The starting design was a 116-residue nanobody modelled against a helical surface of a mobilization protein.

Target sequence: MDIELLHIKCKESTRKAFNEYKRQVDVRLFPFDKGLHENLKAQMFQDIGMSVTKYFVNNYSLSLEQLKYLDNTLNEYKMLAGKTADNYSKRHFNI

Starting nanobody: EVQLVESGGGLVQAGGSLGLSCSASGLILSWYFNGWYRQAPGKQREFVARILNSGRTDYADTVKGRFTISRDNAKNTVYLQMNSLKPEDTAVYYCSSERVVEEDYWGQGTLVTVSS

Here is the predicted structure of the unmutated complex.
Amino acid sequence: MDIELLHIKCKESTRKAFNEYKRQVDVRLFPFDKGLHENLKAQMFQDIGMSVTKYFVNNYSLSLEQLKYLDNTLNEYKMLAGKTADNYSKRHFNI
Amino acid sequence: EVQLVESGGGLVQAGGSLGLSCSASGLILSWYFNGWYRQAPGKQREFVARILNSGRTDYADTVKGRFTISRDNAKNTVYLQMNSLKPEDTAVYYCSSERVVEEDYWGQGTLVTVSS
Repeated sequence: MDIELLHIKCKESTRKAFNEYKRQVDVRLFPFDKGLHENLKAQMFQDIGMSVTKYFVNNYSLSLEQLKYLDNTLNEYKMLAGKTADNYSKRHFNI
Repeated sequence: EVQLVESGGGLVQAGGSLGLSCSASGLILSWYFNGWYRQAPGKQREFVARILNSGRTDYADTVKGRFTISRDNAKNTVYLQMNSLKPEDTAVYYCSSERVVEEDYWGQGTLVTVSS
């Protein structure tokens, strides 16, 4: 499995999913609260994971070790996106 | 204001070693991914090494086993130790803070020249 291709796909999917998170936050007036924020984050994480995993499973025969490596890498990107979503929500809605 | 500053570049003979440093001000490097990239004359910038938020590391196949990326969180500095250097490693080396969903930051670059 090409490691740099994995990071390219993770970055692309994370940016797309975060932009959708931000779009949903920006168009919502009320009630935007901590519960909705956490639900939108969970949706973002699912979109990141599903998009990248489908790409690599459909295009490559991955060993168990490669699937673990893929999952660990996805978690790194989700954590960064989650921190950024938390900061965005706090800045705009103080939650 | 965010600033990334590379240092340690220079002239080295093939087979030699060189250590690069990238010091950051205005951001905490360990909150993001950090990378080293290089650009040889007439070529596109290419990936060299990355250290993830967790401390995991990844390398381009062309440098694997010869280069080591590391980070000192207390000094807010990322390093690239380059061993067994080849003339093909001649390039300007750039460090980056890869923030993923936000704009990446880049240093100004440091020149590494490997003579045969």

All structures here were computed, so every effect on binding is a prediction rather than a measurement. Residues are numbered sequentially along each chain, not by an antibody scheme.

The nanobody's F33 (CDR1) and V100 (CDR3) lay against target Y77 and L80, while V101 reached target T14, R15, F18 and T84. From CDR2, S54, R56 and D58 supplied hydrogen bonds. Salt bridges joined binder R50 to target E4, and binder E98 to target K11.

## Design 1: Y32D

Y32D in CDR1 reduced predicted binding. The tyrosine had only grazed target L80, and the aspartate made no lasting contact. So small a contact explains little, though a charge may be unwelcome near that leucine.

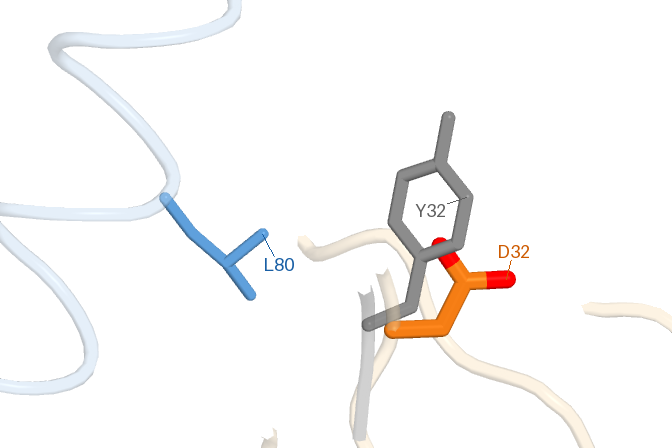
Y32D beside target L80, with the old side chain in gray, the new one in orange and the target residue in blue. The close-ups each come from a single predicted structure, whose polar contacts are dashed; a bond that most other predictions lack is treated as absent in the text.

## Design 2: E98T and D104E

With E98T and D104E in CDR3, computed binding went down sharply. Threonine gave up the salt bridge from position 98 to target K11, while the lengthened acid at 104 formed one. Relocating the bridge apparently did not compensate, although either substitution could have caused the loss.

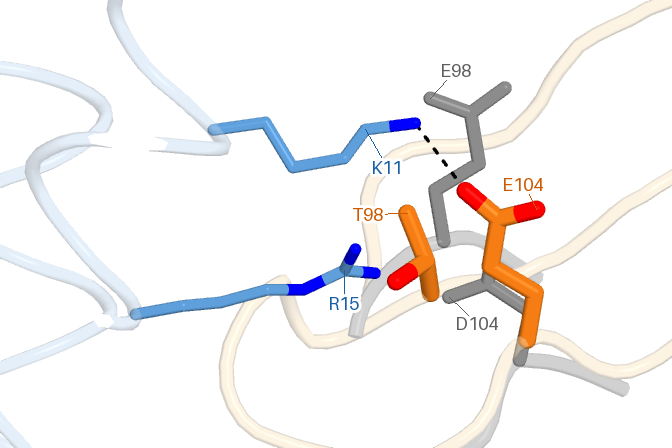
E98T and D104E with target K11 and R15.

## Design 3: Y32I and S54E

Together, Y32I and S54E were predicted to weaken binding greatly. I32 lost the faint contact with target L80. S54 had hydrogen-bonded to target E76 through both backbone and side chain, whereas glutamate merely rested against E76 and M79. Replacing those bonds with two adjacent acids plausibly contributed.

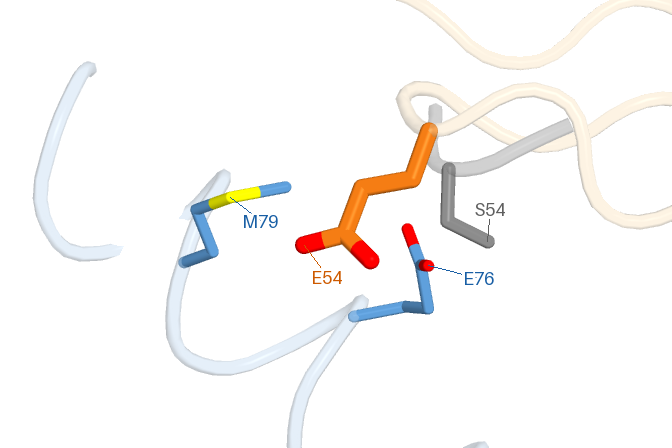
S54E with target E76 and M79.

## Design 4: R56H and D58Y

Predicted binding was much reduced by R56H and D58Y in CDR2. Histidine lost the arginine's hydrogen bonds to target T73 and the N72 backbone. Y58 bonded to T73 instead, but gave up the aspartate's bonds to target H7 and Y69. The rings seemed to fit this polar network poorly, despite a new bond from binder E98 to H7.

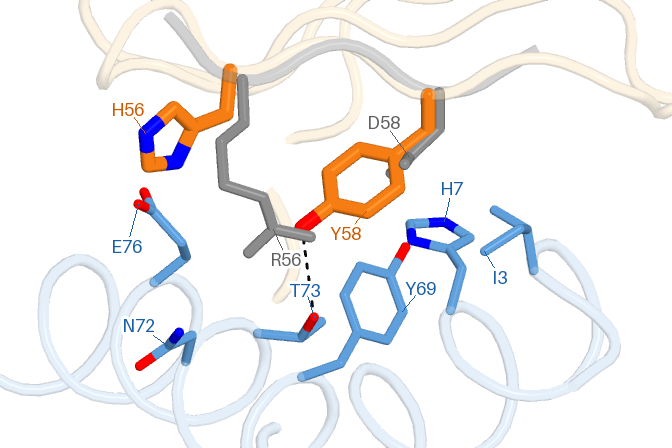
R56H and D58Y among target H7, Y69, N72 and T73.

## Design 5: F33W and E98D

Combining F33W with E98D sent computed binding steeply down. Tryptophan still lay against target E76, Y77 and L80, and aspartate still paired with target K11. Only the contact between binder D58 and target I3 disappeared, leaving the size of the drop unexplained.

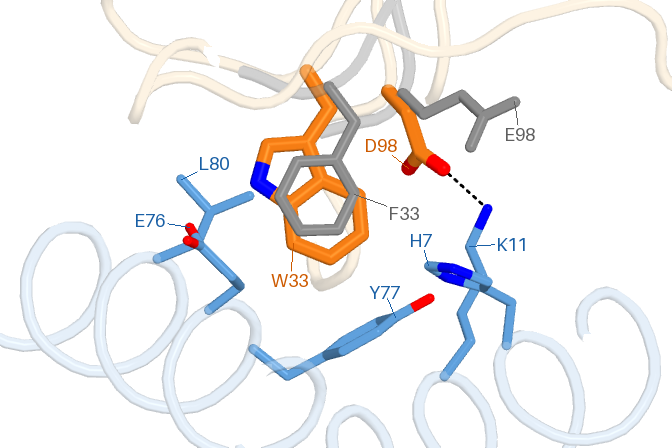
F33W and E98D with target K11, E76, Y77 and L80.

## Design 6: F33Q

F33Q alone was predicted to weaken binding severely. Glutamine stayed against target Y77 and L80 and added a hydrogen bond to Y77, but no longer touched E76. This patch probably rewarded a flat, nonpolar ring more than an extra polar bond.

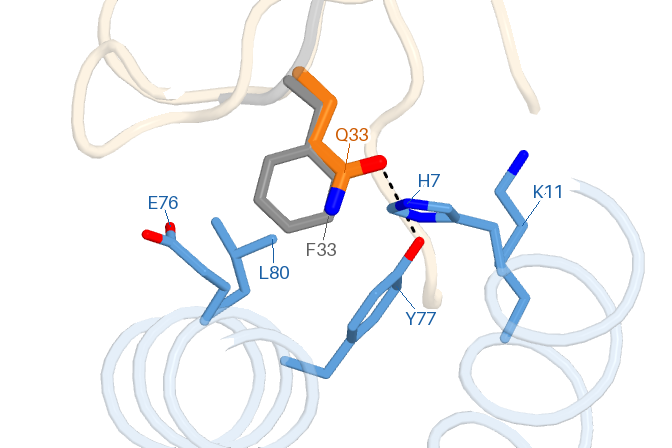
F33Q facing target E76, Y77 and L80.

## Design 7: R56N and V100F

R56N with V100F reduced predicted binding. Phenylalanine reached target F18, A81 and T84 but left Y77. Asparagine exchanged the arginine's contacts with target Y69, N72 and T73 for a hydrogen bond to E76. The wider CDR3 footprint came with no net gain, though the two effects could not be separated.

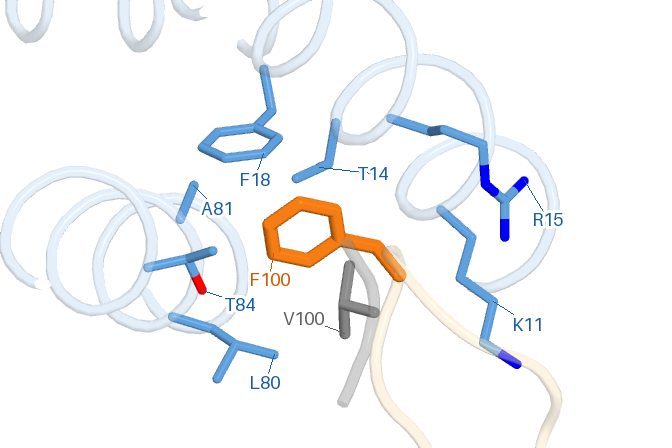
V100F among target T14, R15, F18, L80, A81 and T84.

## Design 8: V100R

Computed binding went far down with V100R. Valine had nestled among target T14, Y77 and L80, where a long, charged side chain would likely be hard to bury. The variant could not be placed reliably on the target, so its contacts were unknown.

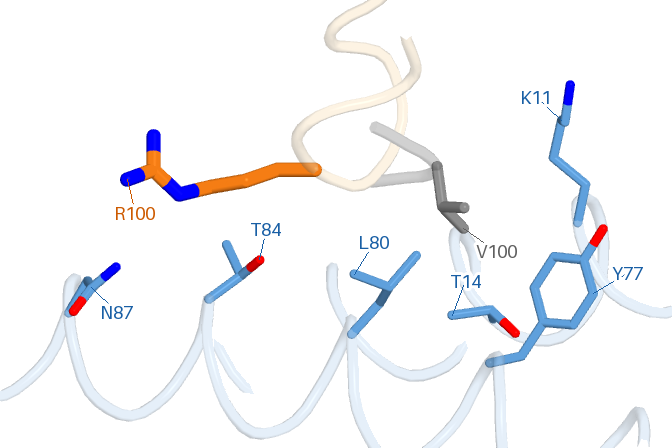
V100R laid onto the earlier design's pose, near target T14, Y77, L80 and T84.

## Design 9: Y32L and D104N

The pair Y32L and D104N greatly reduced predicted binding. Leucine skimmed target L80 as tyrosine had, and asparagine gained a hydrogen bond to target K11. However, binder V100 left target Y77, and V101 left target T14 and T84, suggesting a less snugly seated CDR3.

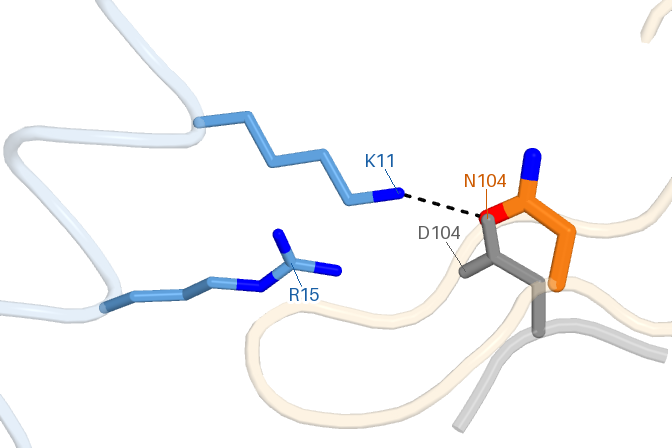
D104N near target K11 and R15.

## Design 10: T57A

T57A in CDR2 improved predicted binding. Neither threonine nor alanine touched the target consistently, so direct contacts did not explain the gain. An effect on the loop carrying binder R56 and D58 was possible. This variant replaced the starting nanobody as the working design.

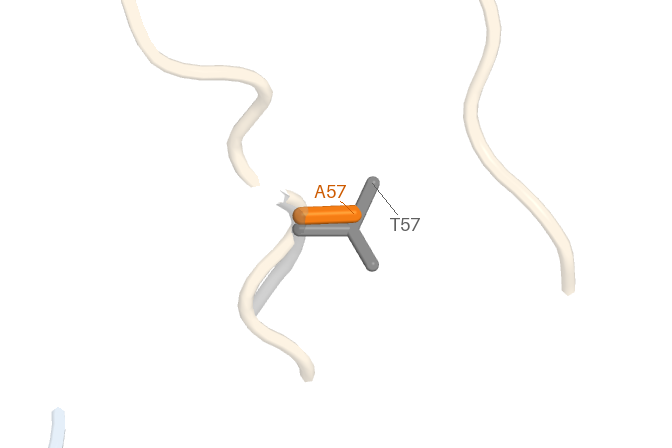
T57A, with no target residue close enough to be drawn.

## Design 11: V100N

Added to the working design, V100N was predicted to weaken binding substantially. Asparagine kept the backbone hydrogen bond to target R15 and the contacts with Y77 and L80, but lost K11 and T14. As with arginine, a polar side chain seemed ill suited to this site.

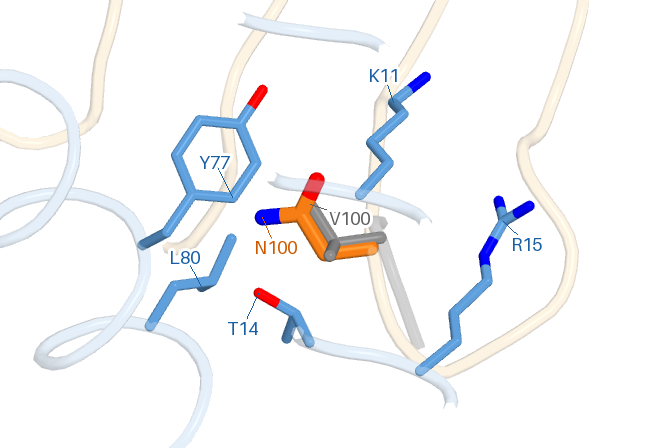
V100N with target K11, T14, R15, Y77 and L80.

## Design 12: D58T

Computed binding went down with D58T. Threonine still touched target I3 but lacked the hydrogen bonds to H7 and Y69, and binder L52 also lost contact with H7. The carboxylate probably mattered as an acceptor, and a new bond from binder R50 to H7 did not make up for it.

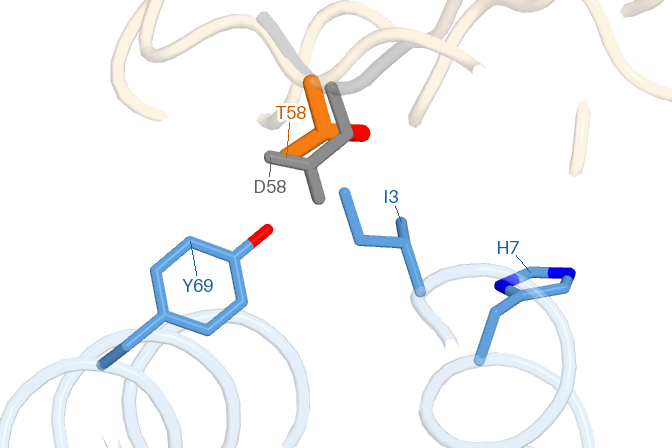
D58T beside target I3, H7 and Y69.

## Design 13: W31K and V101S

Predicted binding was reduced when W31K accompanied V101S. Position 31 was marginal to the interface either way. Serine retained target F18 but lost the valine's contacts with T14 and T84, and binder V100 shifted its contacts toward F18 and T84. Thinner nonpolar packing may have been responsible.

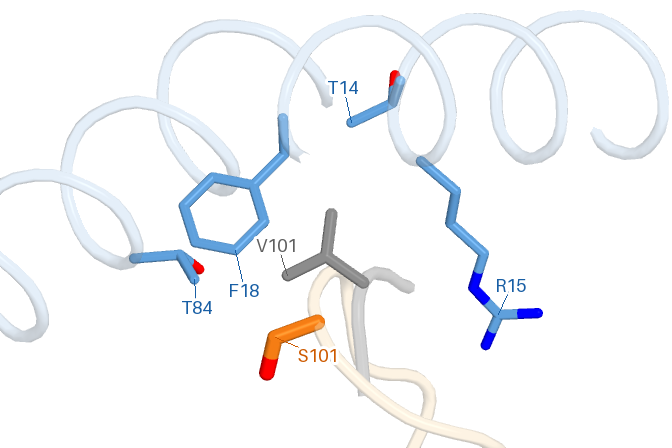
V101S with target T14, R15, F18 and T84.

## Design 14: F33P and D58S

F33P plus D58S drove computed binding down heavily. Proline only brushed target Y77 and L80, and serine lost the hydrogen bonds to target H7 and Y69. Both losses echoed the earlier single substitutions at these positions, and proline may also have distorted CDR1.

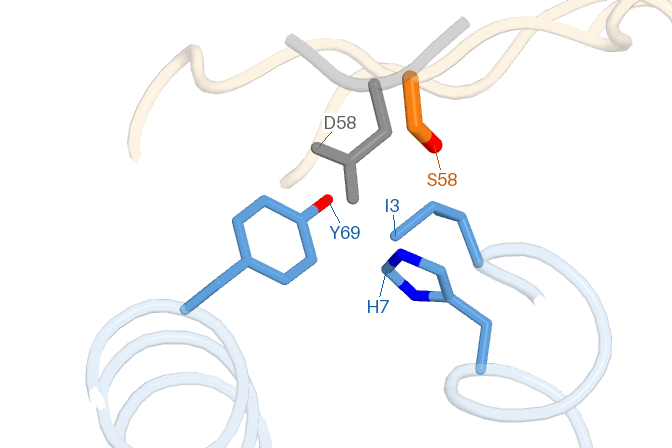
D58S beside target I3, H7 and Y69.

## Design 15: L52Y and N53R

With L52Y and N53R in CDR2, computed binding went up. Tyrosine kept target E76 and exchanged H7 for Y77. Arginine gave up a backbone hydrogen bond to E76 and lay along target L80 and K83. Binder S54 also lost its backbone bond, while R56 left target Y69 and formed a salt bridge with E76. Broader packing along this helix and the new charge pair may have outweighed the losses. Neither substitution was tested alone, and both joined the working design.

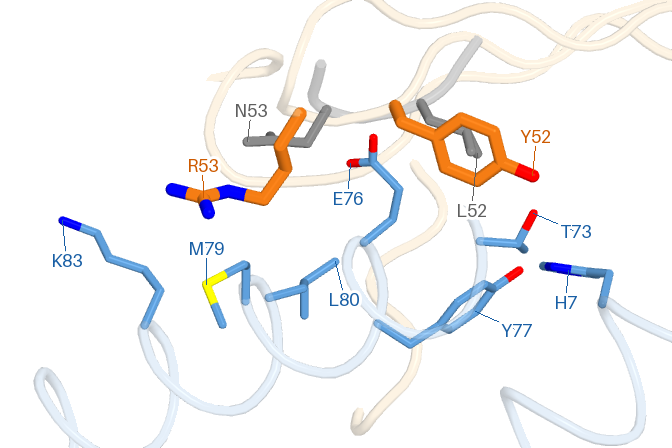
L52Y and N53R with target H7, E76, Y77, L80 and K83.

## Design 16: R53W and V101N

R53W and V101N were predicted to weaken binding considerably. Tryptophan touched target M79 in place of L80 and K83. Asparagine lost target T14, and neighbouring binder V100 slipped from target K11 and Y77. Looser packing in either loop could have accounted for the result.

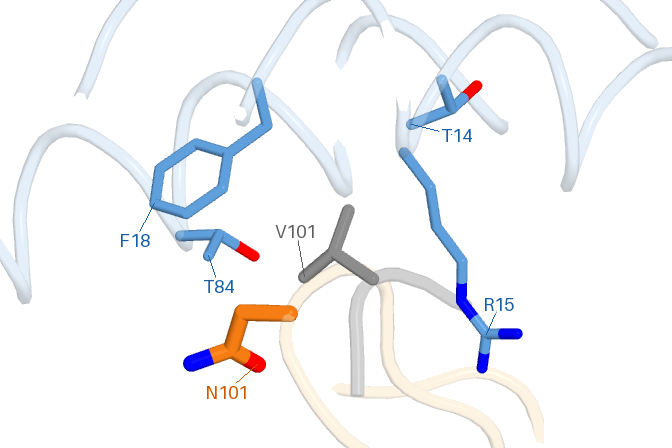
V101N with target T14, R15, F18 and T84.

## The resulting nanobody

The best design carried T57A, L52Y and N53R. Its predicted binding was greatly improved over the start, and its interface was modelled with confidence.

Final sequence: EVQLVESGGGLVQAGGSLGLSCSASGLILSWYFNGWYRQAPGKQREFVARIYRSGRADYADTVKGRFTISRDNAKNTVYLQMNSLKPEDTAVYYCSSERVVEEDYWGQGTLVTVSS

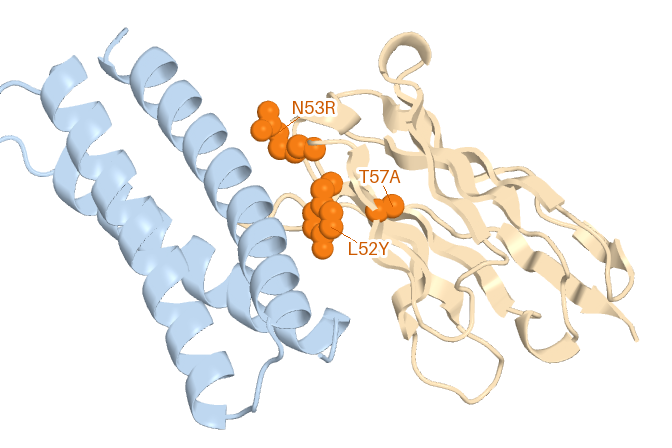
The final complex, with the target in pale blue, the binder in pale orange and the side chains changed by T57A, L52Y and N53R as orange spheres.

The predictions favored nonpolar cover over target T14, F18, Y77, L80 and T84, supplied by binder F33, V100 and V101. In CDR2 they favored tyrosine at 52 together with arginine at 53, and alanine at the noncontacting position 57. Polar anchors completed the interface: binder R50 to target E4, S54 and R56 to target E76, D58 to target Y69, D104 to target K11, and the CDR3 backbone to target R15.

They argued most directly against polar replacements at binder positions 33 and 100, aspartate at 32, and removal of the carboxylate at 58. An acid at 54, shorter side chains at 56, polar ones at 101 and changes to the acids at 98 and 104 also looked unfavorable, but were seen only in paired substitutions.